The target is a ricin-type beta-trefoil lectin domain protein from Nonomuraea, and the sequence shown may be just one domain of it.

Target sequence: MSRRAKIAKVALTATVLAALTPTAPALADSGYVIKNVSTLMCLTIGGDSSTRRMGNIARTWECQPGLQGYLWNRTARSQLASADFHGKLCIDAPKGPLVLVRRCGSDLKHQRLTFSTIKTNYGDWFLIKWTGLSPATCLNSNDKGQVFGSRCDPGSTNQNWTLGPRVRVGK

The binder is a nanobody, numbered sequentially along its chain.

Starting design: EVQLVESGGGLVQAGGSLRLSCVASGINANLIVAAWYRQPPGNERDWVATIGIDRIRYADSVKGRFTVSRDNAKNTLYLQMNSLEPEDTATYYCWDFFRSIWGQGTLVTVSS

Here is the predicted structure of the unmutated complex.
């Protein structure tokens, strides 16, 4: 009789501990699109999003936030990380104008970005700049969907970006 | 708050035409840069066309058949759809680029 009472008490304790654990944070499964003001396309990860293959080149393409690779978040280290890949892949500029999507690492020089606000009649636009690159290098894109770093020019709408609202991954 | 309302959908025979409208309403409801998307039954939402300040882009599947236009005085976006095919059957949505908001959609059914 006492051995069954001990088993029942242990099972109750385990159930209570499981009930006290909070669910995963909602922000970890959501992000926003980053829209190029000149080309009217969205920042995405290269490769076929329907197969969820991880590309290594950043691109812009038609804004399709329901497809994988279009949603982004800022990390605590000011990296720009893909929400669709659980924050593990970051915008990276390891060499000159080439912009990749690579594992978020400790190399903040090539992955740390600031968003400088440009006030407009169409809402807030941003210049997106690497904090650790010299000369000053900003995120740029063209009508071919290429994403690259270039000398910062806030007056160039190819370097002006705007954000959509947060949406859940897969939505 | 700005709301988008699509209209003009319906049933049409293959080879026929329809004109869709999207009206923006609300405070400062300017449709400056906007797009049409469509969602075939049971499928993902696909891009159709975008109209910006000085450019227009079309998906390859609709080039030459569809024409997007905008009337800024009426805050209205249009999609003229000609030479319709059964594969064009979808709910058509308008999308405001800067606000990132969607309309409710209008159903287009193209019968063979």
């Amino acid at each position: 009789m006492s051995r069954r009472a001990k088993i029942a008490k242990v099972a109750l304790t385990a159930t209570v501990l499981a009930a006290l654990t909070p669910t995963a944070p909602a922000l970890a499964d959501s992000g926003y699109v980053i829209k190029n003001v000149s080309t009217l396309m969205c920042l995405t990860i290269g490769g076929d999003s329907s197969t969820r293959r991880m590309g290594n080149i950043a691109r812009t393409w038609e804004c399709q936030p329901g497809l994988q690779g279009y949603l982004w978040n800022r990390t605590a280290r000011s990296q720009l990380a893909s929400a669709d890949f659980h924050g593990k892949l970051c915008i990276d500029a390891p060499k000159g104008p080439l912009v990749l999507v690579r594992r978020c690492g400790s190399d903040l020089k090539h992955q740390r970005l600031t968003f400088s606000t440009i006030k407009t009649n169409y809402g807030d636009w941003f210049l997106i700049k690497w904090t650790g690159l010299s000369p000053a290098t900003c995120l740029n894109s063209n009508d071919k969907g290429q994403v690259f770093g270039s000398r910062c020019d806030p007056g160039s709408t190819n370097q002006n970006w705007t954000l959509g609202p947060r949406v859940r991954v897969g939505k | 708050e700005v709301q988008l309302v699509e209209s003009g959908g319906g049933l049409v025979q293959a080879g026929g035409s329809l004109r869709l409208s999207c009206v923006a309403s609300g405070i400062n409801a300017n449709l400056i840069v906007a797009a049409w998307y469509r969602q075939p039954p049971g499928n993902e939402r696909d891009w159709v066309a975008t109209i910006g300040i000085d450019r227009i882009r079309y998906a390859d599947s609709v080039k030459g058949r569809f024409t997007v236009s905008r009337d800024n005085a009426k805050n209205t976006l249009y999609l003229q759809m000609n030479s319709l095919e059964p594969e064009d059957t979808a709910t058509y949505y308008c999308w405001d680029f800067f606000r990132s908001i969607w309309g409710q959609g209008t159903l287009v059914t193209v019968s063979s």

The site spans strands and loops, with the target's K35, L40, E62 and C63 on a surface that extends to Y122, W125 and P165. All structures and binding effects here are computed, and only experiments could confirm them. Each mutant is built on the working design, the best so far, and compared with it.

What does I32L+F97Y do? The binder's I32, in CDR1, rests against the target's Y122, while F97, in CDR3, lies against K35 and L40 and hydrogen-bonds to K35 through its backbone. Predicted binding is far weaker, and no reliable pose emerges. The added hydroxyl may fit poorly, but the two changes cannot be separated.

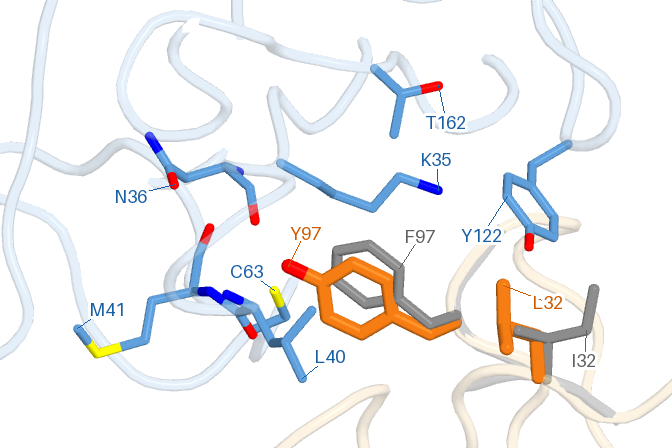
I32L+F97Y near the target's K35, L40 and Y122, with old side chains gray, new ones orange and target residues blue. Each close-up shows one of several predicted models, with close polar atoms joined by dashes; the discussion ignores those that don't recur across predictions.

How does S100Q fare? S100, in CDR3, hydrogen-bonds to the target's K35 and touches P165. The mutant underperforms badly in silico, with no dependable placement. Glutamine can also form hydrogen bonds, but perhaps reaches too far for this spot.

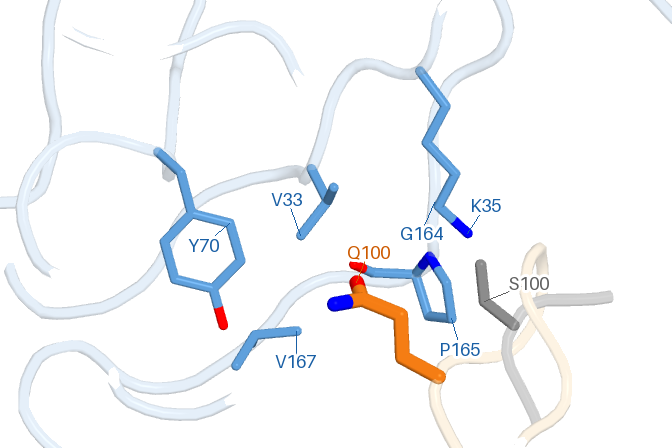
S100Q beside the target's K35, G164 and P165.

What about R55Q, in CDR2? The arginine hydrogen-bonds to the backbone of the target's S38, leans on L40 and forms a salt bridge with D143. Predicted binding is stronger, so this becomes the working design. Glutamine gives up the salt bridge but keeps the S38 and L40 contacts, and the binder's W95 and W102 now meet the target's P65. A shorter, neutral hydrogen-bonding group apparently suffices here.

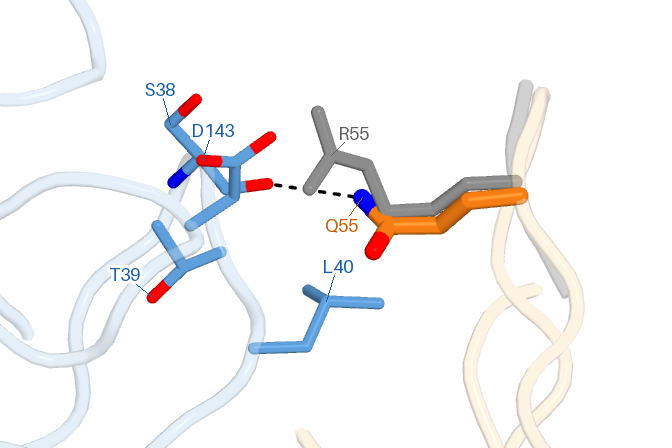
R55Q with the target's S38, L40 and D143.

What happens with S100D, which puts a negative charge on the serine's spot beside the target's K35 and P165? It underperforms in silico. Aspartate forms a salt bridge with K35 and keeps P165, and the binder's F98 gains the target's V37, but both new contacts with P65 disappear. That loss may offset the charge pairing.

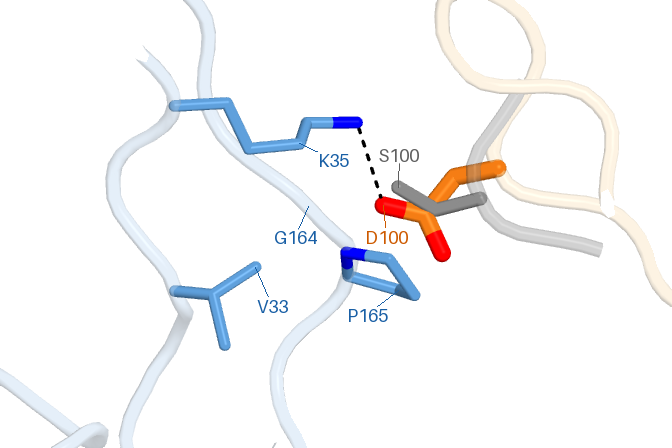
S100D next to the target's K35 and P165.

How does F97W, a larger ring against the target's K35 and L40, compare? Predicted binding is much weaker, and the binder has no convincing position. The indole may be too bulky for the space phenylalanine fills.

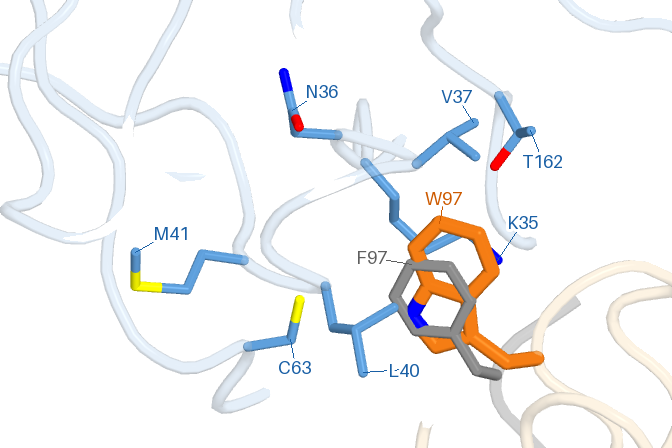
F97W among the target's K35, L40 and C63.

What comes of V33I+F98Y+S100E? The binder's V33, in CDR1, touches the target's L40; F98, in CDR3, sits against Y122, W125 and T162; and S100 bonds to K35. The mutant heavily underperforms in silico and lacks a trustworthy pose. Every change adds bulk, so crowding is plausible, though none can be singled out.

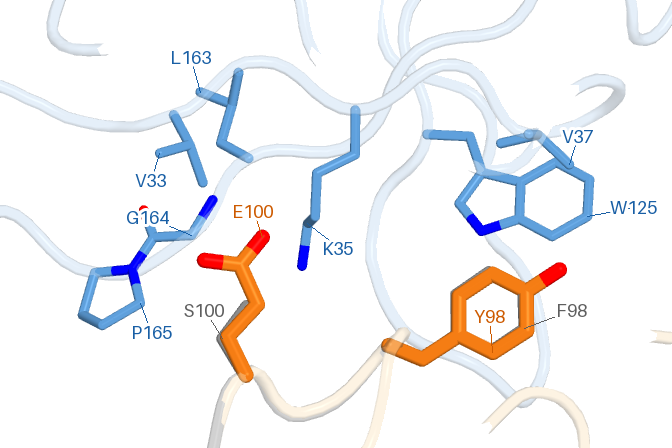
F98Y and S100E near the target's K35, W125 and P165.

What does F97L do, swapping the ring on the target's K35 and L40 for a branched chain? Predicted binding is far weaker, with no clear docking arrangement. Leucine is still hydrophobic, which suggests that phenylalanine's flat shape matters too.

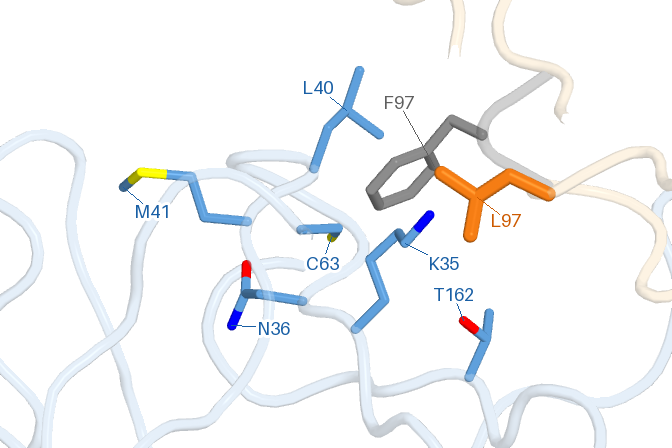
F97L with the target's K35, L40 and C63.

And F97G, which removes that side chain from K35 and L40 altogether? It underperforms by a wide margin in silico, and the pose is uncertain. Glycine could still offer the backbone hydrogen bond, but probably leaves a hollow and loosens the loop.

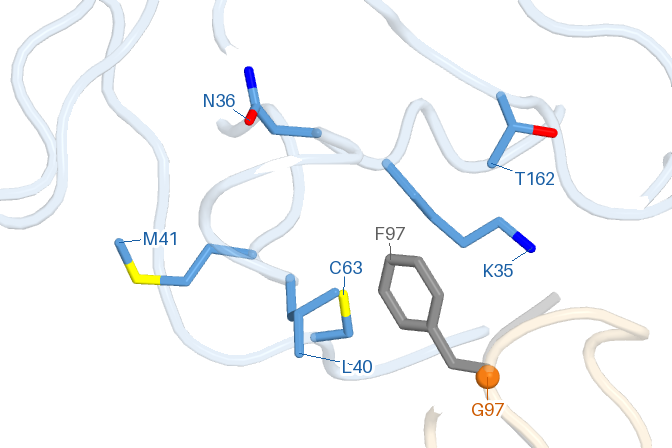
F97G beside the target's K35, N36 and L40.

What is the effect of G52Y? This CDR2 glycine only grazes the target's L40. Predicted binding is much weaker, and no credible complex forms. There may be no room for a ring, or the loop may rely on glycine's backbone freedom.

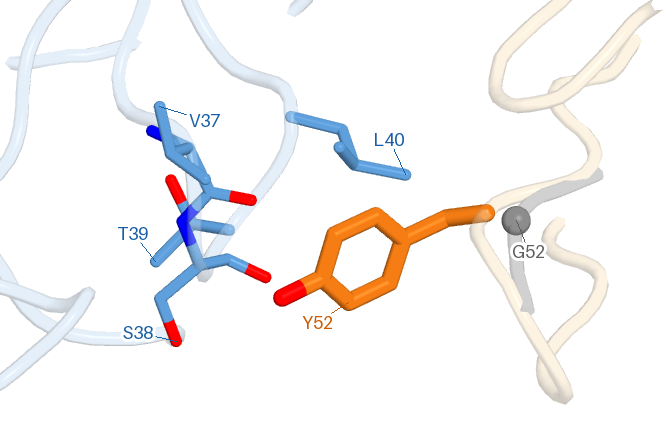
G52Y near the target's S38, T39 and L40.

How does I32V+R57W+F97W turn out? I32 touches the target's Y122 and F97 covers K35 and L40, while R57, in CDR2, hydrogen-bonds to the T39 backbone and pairs with E62. The mutant underperforms severely in silico, without a settled pose. Tryptophan cannot replace the salt bridge, but F97W was very costly alone, so the other changes cannot be judged.

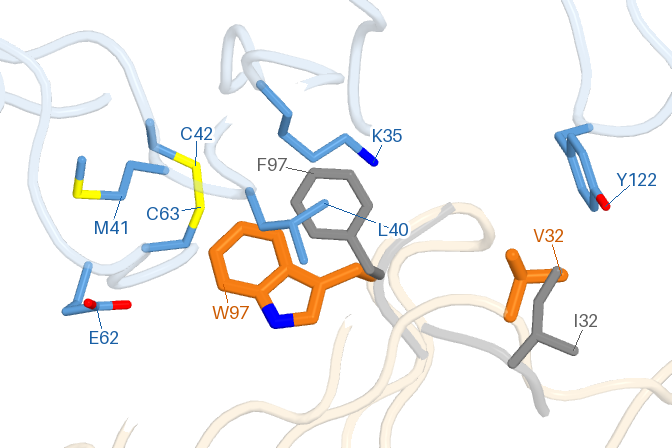
F97W and I32V with the target's K35, L40 and Y122.

What about R57K, which keeps the positive charge facing the target's T39 and E62? Predicted binding is far weaker, and the placement is unreliable. Arginine's broad guanidinium group can engage a backbone and a carboxylate together, which lysine's single amine probably cannot do here.

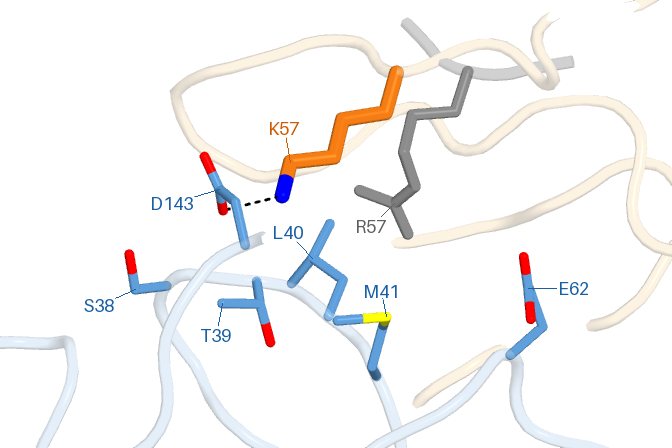
R57K near the target's T39, L40 and E62.

How does G52E fare, placing an acid where glycine brushes the target's L40? It strongly underperforms in silico, with no well-defined pose. Since two such different side chains give the same result, limited space or backbone geometry seems a likelier cause than charge.

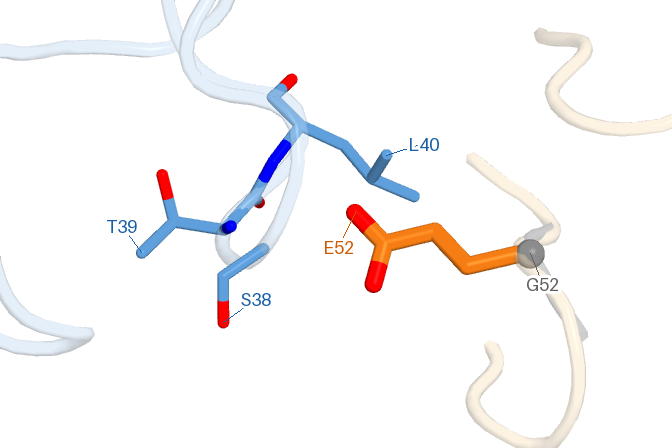
G52E beside the target's S38, T39 and L40.

What follows from V33T+R57Y+F97I? The binder's V33 and F97 both touch the target's L40, F97 also meets K35, and R57 holds T39 and E62. Predicted binding is much weaker, and no dependable pose is found. Losing either the arginine or the phenylalanine could explain this, leaving V33T's effect unknown.

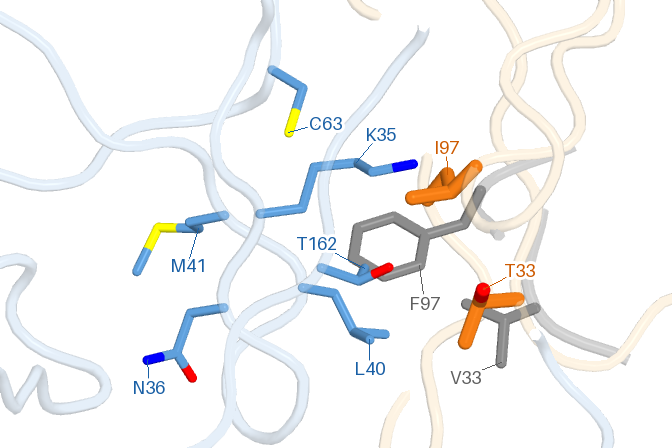
F97I and V33T near the target's K35, L40 and M41.

What does I32L+V33G+S100D do? The original residues contact the target's Y122, L40 and K35 respectively, with S100 also on P165. The mutant outperforms in silico and becomes the working design. L32 stays on Y122, G33 hardly reaches L40, and D100 forms a salt bridge with K35 while keeping P165. Elsewhere, the binder's T50 gains a hydrogen bond to E62, R57 meets M41, and F98 trades Y122 for V37.

The P65 contacts vanish, as with S100D alone, so their loss cannot fully explain that earlier result. Trimming position 33 may let the binder settle differently, but no single change can take the credit.

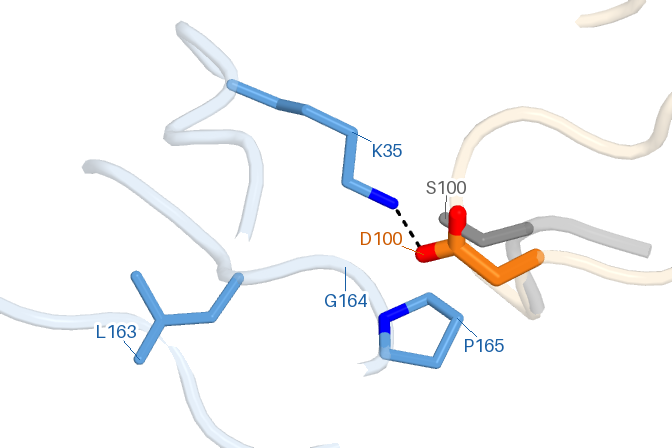
S100D with the target's K35, G164 and P165.

How does F97H, a smaller and more polar ring on the target's K35 and L40, compare? Predicted binding is far weaker, with the binder's position unresolved. Together with the other substitutions, this suggests the spot needs a nonpolar ring of phenylalanine's size.

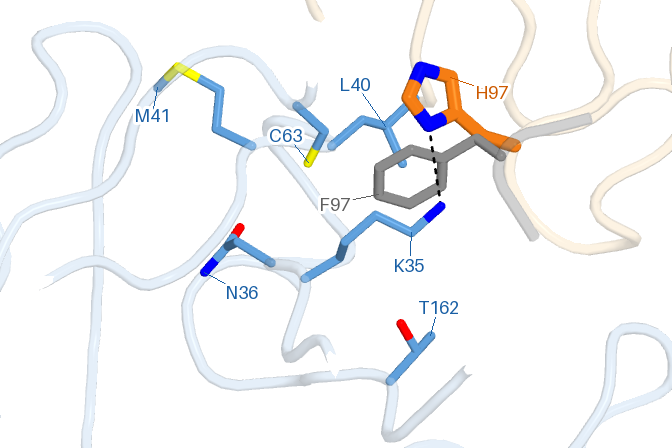
F97H among the target's K35, L40 and C63.

What happens with W95T? This CDR3 tryptophan lies against the target's K35 and C63. The mutant greatly underperforms in silico. Threonine makes no lasting contact, and although the binder's R99 gains Y122, T50 loses its bond to E62, Q55 its contact with L40 and D100 its salt bridge with K35. The large ring probably braces the wider interface.

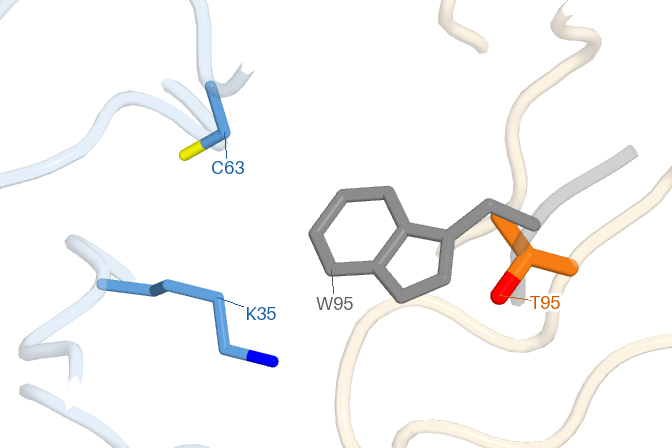
W95T next to the target's K35 and C63.

What about A29G+D54N, in CDR1 and CDR2? Neither original residue touches the target consistently. Predicted binding is stronger, and both changes are kept. The new residues make no steady contact either, so contacts do not explain the gain. Altered loop flexibility or the removal of a negative charge might contribute.

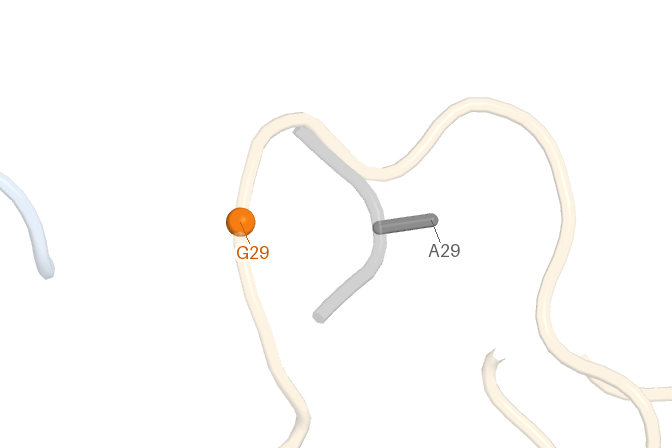
The A29G position, with no target residue close enough to be drawn.

The best design overall carries A29G+I32L+V33G+D54N+R55Q+S100D. It far outperforms the starting design in silico, and its interface is predicted with confidence.

Final design: EVQLVESGGGLVQAGGSLRLSCVASGINGNLLGAAWYRQPPGNERDWVATIGINQIRYADSVKGRFTVSRDNAKNTLYLQMNSLEPEDTATYYCWDFFRDIWGQGTLVTVSS

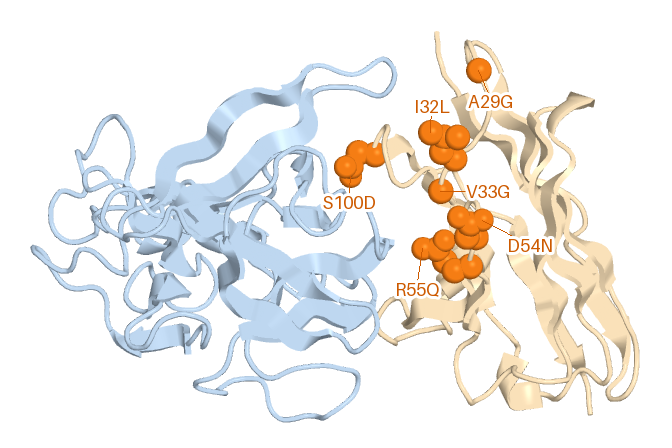
The final complex, with the target pale blue, the binder pale orange and side chains that differ from the start as orange spheres.

For this target, the predictions favor a nonpolar aromatic core: the binder's F97 against K35 and L40, and W95 against K35 and C63. They also favor arginine at 57, which reaches the target's T39 and L40 backbone and pairs with E62. At 55, neutral glutamine is preferred to arginine beside S38 and L40. A short polar side chain suits position 100 next to K35, with aspartate favored only in the company of L32 and G33.

Around these, the best model places the binder's L32 on Y122, F98 on V37, L40 and W125, T50 on L40 and E62, and the framework's Y37 and W47 on the stretch from E62 to Q64, though none of these positions was tested alone. The predictions argue against replacing F97, shrinking W95, swapping R57 even for lysine, putting glutamine at 100, or giving G52 a large or acidic side chain.